The nanobody covers a surface of its target, a helix-turn-helix type 11 domain-containing protein from Candidatus Roizmanbacteria, that spans one helix, the neighbouring strands and their adjoining loops. All structures and binding changes here come from computation, not experiment.

Target sequence: MVTNTARKIQEYLIVHKQVTSKQLSEYLGISRQALFRHLPKLLAEGKIGKIGKPPVVFYQPPQRTYGREPVGNN

Starting nanobody sequence: QVQLVESGGGLVQAGGSLRLSCAASGITFSNYNMGWYRQAPGKERELVAGIDNDGDLIYYADSVKGRFTISRDNAKNTVYLQMNSLKPEDTAVYYCAARDAIRPSLEYWGQGTQVTVSS

Computed backbone of the complex, before any changes:
């Protein structure tokens, strides 16, 4: 089951690409503590990715191939 | 060829402990988030614990908090699940999973190891 907060995190990352935990908490209007209750599960489930190493880590959507989607159904 | 091999399962009395290991080969282990899942008969597989590629972000399901500890040793390409104060409801097949930290749709699964907790 996807919680409202977990869905908002995923949607925000689709638009903003790479953001820190501070940027996420500020945008979503939740505490850093509340955010960190969600991030580990999302990472373990593969719903979000991250790049970089502590203390500088960016969260991002699951990697997608950039380019045209196939046209039509085959 | 990628392999995740779980070990350490078995039969144990309630209140006892087990340590599960999952040895990975064929991947750059330090690039992967690792997770332990379990599946009891007639139930859906559930995430029990997860640890990110840096060992910094750790998740536990509420049902195991305070009893289970996930850890990883990147030098040995191995993730562990220390399971203490075991209960009959912990009985399940336990699976190791690896997900690329950057591209998490890239995932691998082990074969599972049976854990049986008798009352």
């Amino acid at each position: 089951m996807v919680t409202n907060t977990a869905r908002k995190i995923q949607e925000y990352l689709i638009v903003h690409k790479q953001v820190t935990s501070k940027q996420l908490s500020e945008y979503l209007g939740i505490s850093r503590q509340a955010l960190f209750r969600h991030l580990p599960k999302l990472l373990a489930e593969g719903k979000i990715g991250k790049i970089g190493k502590p203390p500088v880590v960016f969260y991002q959507p699951p990697q997608r191939t950039y380019g045209r989607e196939p046209v039509g159904n085959n | 060829q990628v392999q995740l091999v779980e070990s350490g399962g078995g039969l144990v009395q309630a209140g006892g402990s087990l340590r599960l290991s999952c040895a990975a080969s064929g991947i750059t282990f330090s690039n992967y988030n690792m997770g332990w899942y379990r599946q009891a008969p007639g139930k859906e597989r559930e995430l029990v614990a997860g640890i990110d590629n840096d060992g910094d972000l750790i998740y536990y399901a509420d049902s195991v908090k305070g009893r289970f500890t996930i850890s990883r040793d990147n030098a040995k390409n191995t993730v562990y699940l220390q399971m203490n104060s075991l209960k009959p409801e912990d009985t399940a097949v336990y699976y190791c999973a690896a997900r690329d930290a950057i591209r998490p749709s890239l995932e691998y699964w082990g074969q599972g190891t049976q854990v049986t907790v008798s009352s």

Residues are numbered sequentially along each chain, without an antibody numbering scheme. Mutations are always in the binder, and each mutant is built on and compared with the current lead, initially the starting design.

Arg103Tyr + Pro104Gly + Glu107Arg alters CDR3, where Arg103 touches target Gln63, Pro104 rests on target Gly46, Gly49 and Pro62, and Glu107 has no steady partner. Predicted affinity is compromised. Tyr103 reaches target Gln63, Arg64 and Thr65, but Gly104 only grazes the surface, and binder Ile102 loses target Ile51. Removing the rigid proline may loosen the loop, although the mutations are not separated.

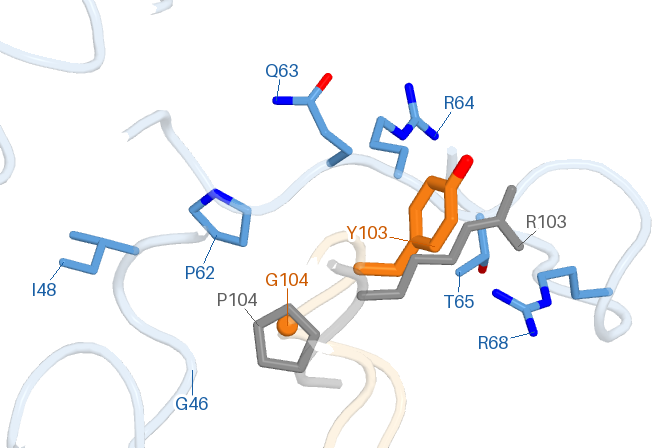
Pro104Gly and Arg103Tyr near target Gly46, Pro62, Gln63 and Arg64, with old side chains gray, new ones orange and target residues blue. Here and below, any dashes link polar atoms that lie close in one sampled model; only those that persist from model to model count as bonds in the text.

Ala101Leu enlarges a CDR3 residue whose backbone hydrogen-bonds to that of target Lys50. It is predicted to weaken binding sharply. No reliable pose emerges; a bulky side chain may not fit where the backbones meet.

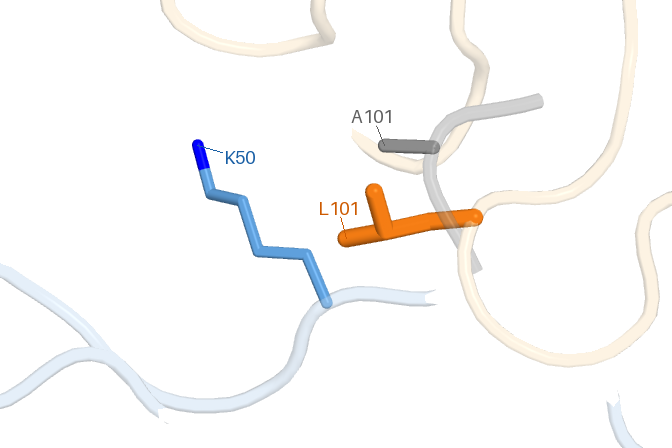
Ala101Leu beside target Lys50.

Asn33Ser + Ile58Met + Arg99Thr changes all three CDRs. Asn33 and Ile58 brush target Leu43 and Pro40, respectively, while Arg99 lies against target Glu45 and hydrogen-bonds to the target's Ala44 backbone. The combination produces a large loss in modelled binding. Its placement is uncertain, and threonine's shorter reach is only one possible cause.

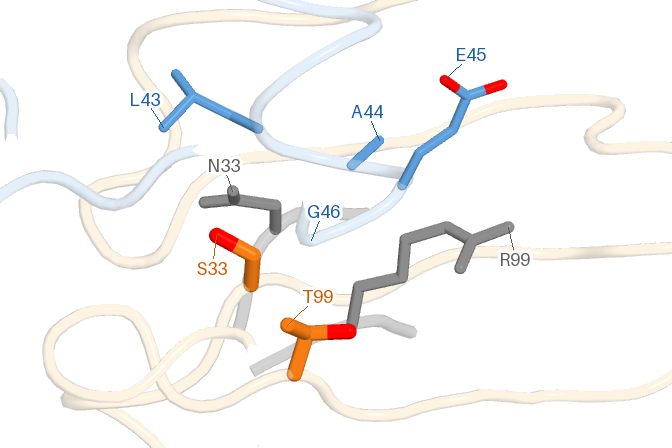
Arg99Thr and Asn33Ser near target Leu43, Ala44 and Glu45.

Asp52Leu replaces a CDR2 residue that packs against target Lys50 and forms a salt bridge with it. Expected binding is greatly diminished. The complex cannot be modelled confidently, plausibly because leucine offers the lysine no countercharge.

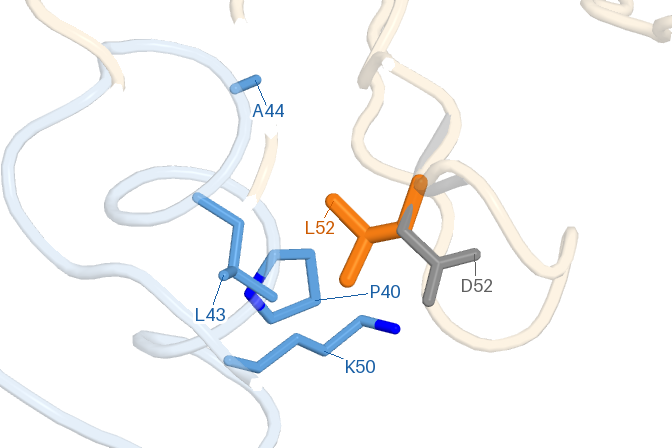
Asp52Leu, overlaid on the earlier pose, near target Leu43 and Lys50.

Ala101Tyr puts an aromatic ring at the backbone pairing with target Lys50. Predicted affinity is severely compromised. As with leucine, no dependable pose results, again suggesting limited room.

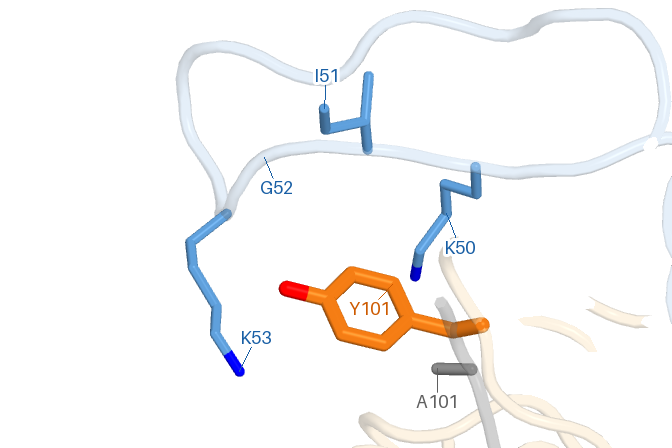
Ala101Tyr beside target Lys50, Ile51, Gly52 and Lys53.

Asp54Trp + Tyr59Trp + Arg103Leu spans CDR2 and CDR3. Asp54 forms a salt bridge with target Lys50 and touches target Pro54, Tyr59 covers target Pro40 and Lys41, and Arg103 meets target Gln63. The mutant is predicted to bind more weakly. With the pose unresolved, added bulk cannot be distinguished from lost charges as the cause.

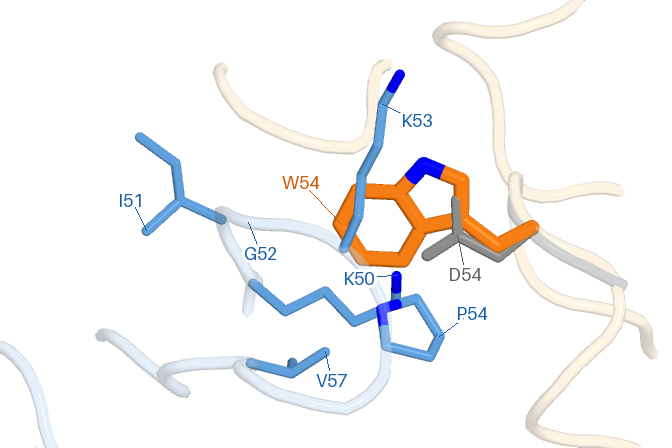
Asp54Trp, overlaid on the earlier pose, near target Lys50, Lys53 and Pro54.

Asn33Asp adds a charge to the CDR1 residue that skims target Leu43. It produces a steep loss in computed binding. No pose is trustworthy, but a carboxylate would probably be costly to bury beside leucine.

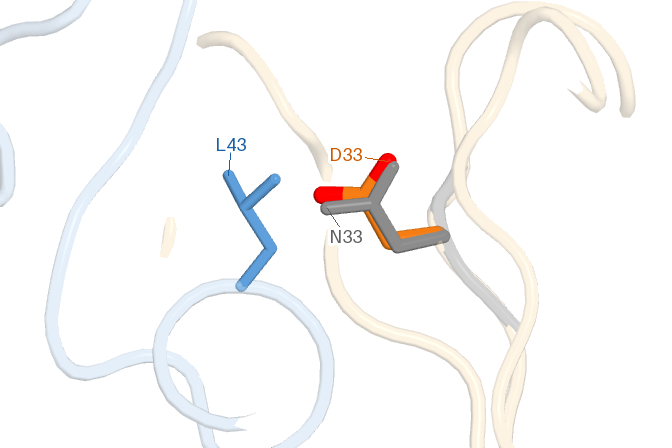
Asn33Asp, overlaid on the earlier pose, beside target Leu43.

Arg99Met replaces the arginine that contacts target Glu45 and the Ala44 backbone. Modelled binding is greatly diminished, with no convincing pose. Methionine keeps much of the length, so arginine's charge or hydrogen bonding probably matters at this helix end.

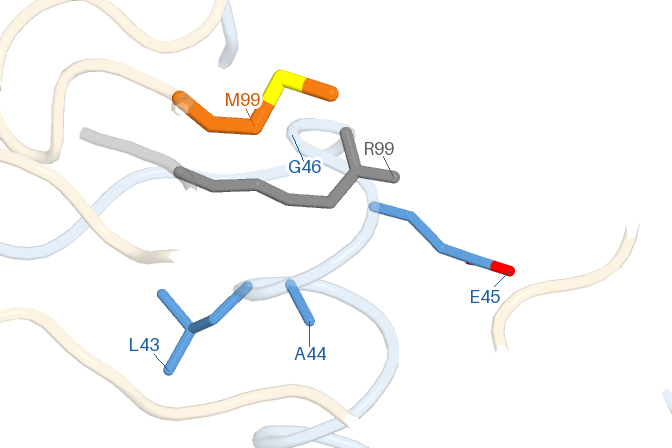
Arg99Met near target Ala44, Glu45 and Gly46.

Asp52Val revisits the salt bridge to target Lys50. Predicted affinity is compromised. The binder shifts, and Val52 settles on target Leu43, which binder Leu57 no longer touches. Both hydrophobic replacements thus suggest that the acidic group helps position CDR2.

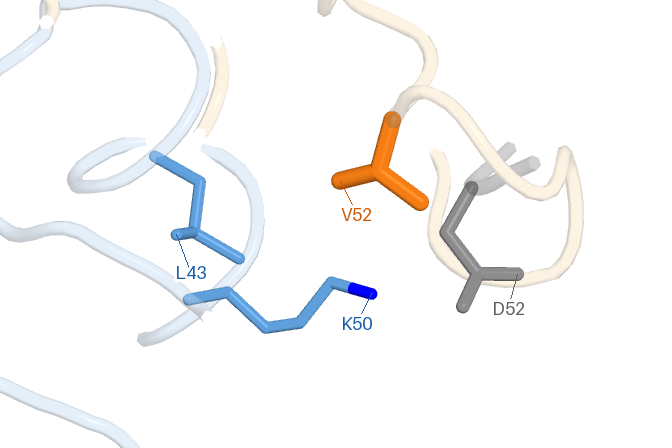
Asp52Val with target Leu43 and Lys50.

Glu107Arg, now alone, reverses the charge of a CDR3 residue with no stable target contact. It is predicted to strengthen binding and becomes the current lead. Arg107 has no partner either, but binder Arg103 gains contact with target Gln60 and a hydrogen bond to the target's Pro61 backbone. Binder Arg99 moves its hydrogen bond from the backbone of target Ala44 to that of Glu45. The benefit appears indirect, and implies that the earlier triple mutant suffered from its changes at 103 or 104.

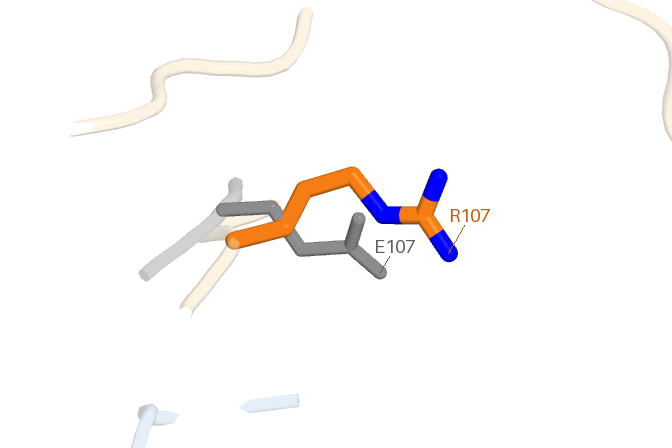
Glu107Arg, with no target residue close enough to draw.

Pro104Ser replaces the ring that, in the current lead, sits on target Gly46, Ile48, Gly49 and Pro62. It produces a large loss in predicted binding. The pose becomes uncertain; like glycine, serine probably lacks the nonpolar surface and rigidity this site needs.

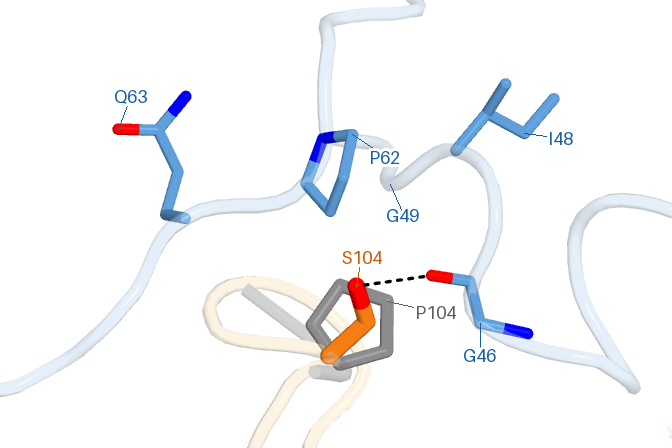
Pro104Ser among target Gly46, Ile48, Gly49 and Pro62.

Arg107Ala trims the new arginine, which has no lasting target contact. Computed binding is enhanced, and this mutant becomes the current lead. Ala107 also stays clear of the target, and binder Arg99 loses its hydrogen bond to the target's Glu45 backbone. The contacts do not explain the gain, but a positive charge at 107 is evidently unnecessary.

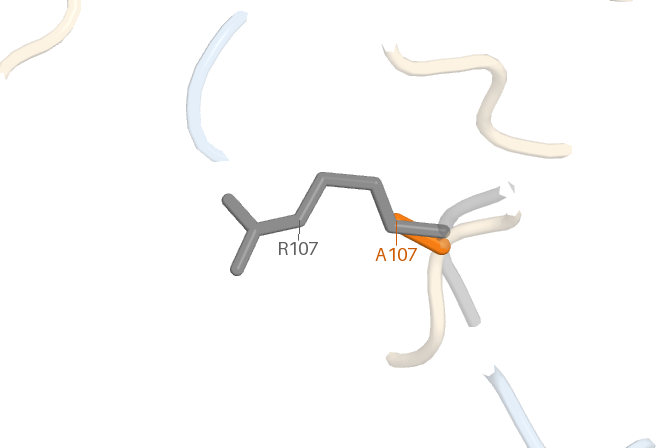
Arg107Ala, with no target residue within drawing range.

Ser105Asp alters a CDR3 residue that touches target Pro62 and Gln63 and shares a backbone hydrogen bond with Pro62. Predicted affinity is essentially unaltered, so the current lead stays. Asp105 keeps the packing without the hydrogen bond, suggesting that this bond is dispensable.

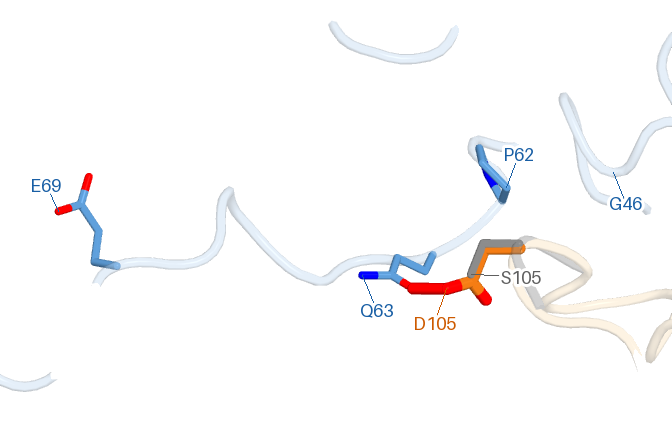
Ser105Asp beside target Pro62 and Gln63.

Asn33Leu + Ile102Glu + Tyr108Phe involves CDR1 and CDR3. Asn33 lightly touches target Leu43, Ile102 packs on target Ile51 with a backbone hydrogen bond to target Gln60, and Tyr108 makes no steady contact. The combination is predicted to strengthen binding and is carried forward. Leu33 now packs against Leu43, Glu102 keeps the isoleucine's contacts, and Phe108 remains unengaged. The leucine pairing is a plausible contributor, as is added negative charge near a basic target, but no mutation is isolated.

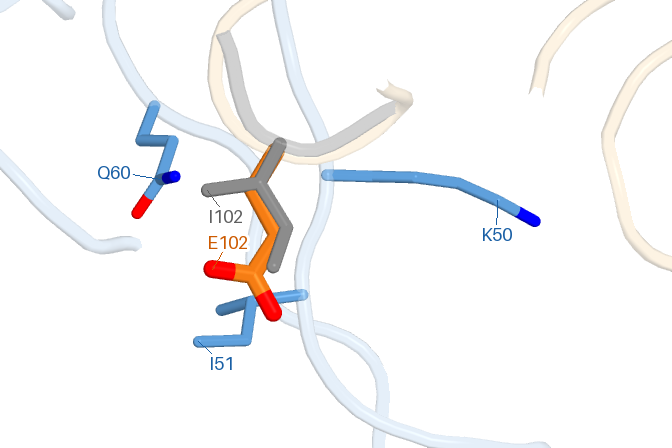
Ile102Glu near target Lys50, Ile51 and Gln60.

Leu57Met changes the CDR2 residue lying on target Phe36, Pro40 and Leu43. It produces no appreciable change in modelled binding and is not retained. Met57 keeps these contacts and adds target Leu39, so the hydrophobic patch appears to accept either side chain.

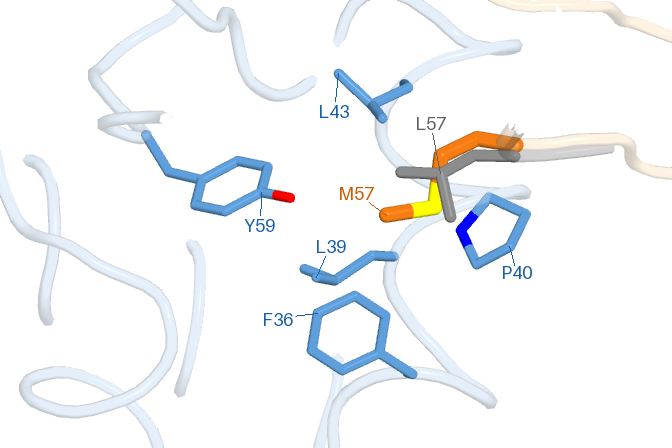
Leu57Met against target Phe36, Leu39, Pro40 and Leu43.

Asn31Phe + Leu33Val + Ala101Ser changes an unengaged CDR1 residue, the leucine on target Leu43 and the alanine paired with target Lys50. Expected binding is greatly diminished. Ser101 keeps the backbone bond, but Val33 hardly reaches Leu43 and the pose shifts. Binder Phe31 and Glu102 engage target Arg68, while binder Arg103 loses target Gln60, Pro61 and Pro62. The new contacts apparently fail to compensate, though the responsible mutation is unknown.

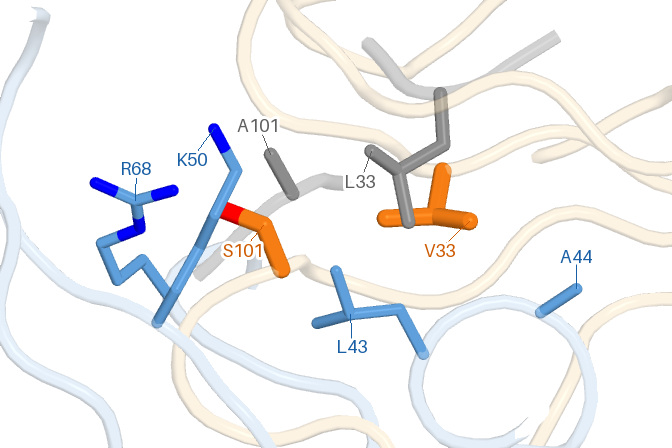
Ala101Ser and Leu33Val with target Leu43, Ala44, Lys50 and Arg68.

Asn31Glu + Asp54Ile + Asp56Tyr alters CDR1 and CDR2. Asn31 has no regular partner, Asp54 forms salt bridges with target Lys50 and Lys53, and Asp56 brushes target Pro54. Predicted affinity is about the same, and the current lead is kept. Ile54 packs on Pro54, while Glu31 and Tyr56 make no stable contacts. The salt bridges from position 54 therefore seem replaceable in this combination.

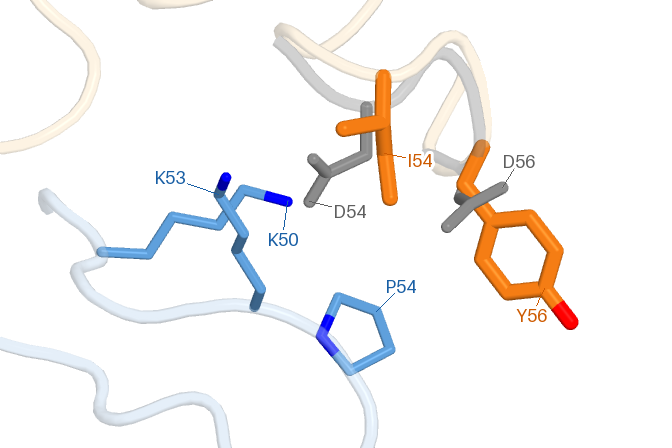
Asp54Ile and Asp56Tyr near target Lys50, Lys53 and Pro54.

The best design overall is Asn33Leu + Ile102Glu + Glu107Ala + Tyr108Phe. It is predicted to bind far better than the starting nanobody, with a confidently modelled interface.

Final sequence: QVQLVESGGGLVQAGGSLRLSCAASGITFSNYLMGWYRQAPGKERELVAGIDNDGDLIYYADSVKGRFTISRDNAKNTVYLQMNSLKPEDTAVYYCAARDAERPSLAFWGQGTQVTVSS

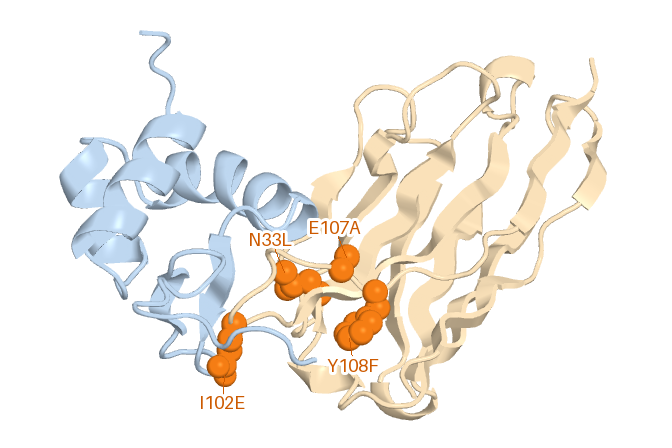
The final complex, with the target pale blue, the binder pale orange and side chains that differ from the start shown as orange spheres.

The predictions favor a binder that combines polar anchoring at target Lys50 with nonpolar cover of the helix. Lys50 is best met by aspartate at binder position 52 and backbone pairing from a small alanine at 101. The target's Phe36, Pro40 and Leu43 patch suits leucine or methionine at 57, and the best design adds leucine at 33 against Leu43. Arginine is preferred at 99, beside target Glu45, and proline at 104, over target Gly46, Ile48, Gly49 and Pro62. Binder Tyr59 and Arg103 cover further surface, although neither is tested alone.

Binder positions 54 and 105 appear more tolerant, and alanine is the best residue tried at 107, outside the interface. The models argue against hydrophobic residues at 52, bulk at 101, aspartate at 33, and replacing Arg99 or Pro104. Additional contacts alone do not ensure a predicted gain, particularly when the pose shifts.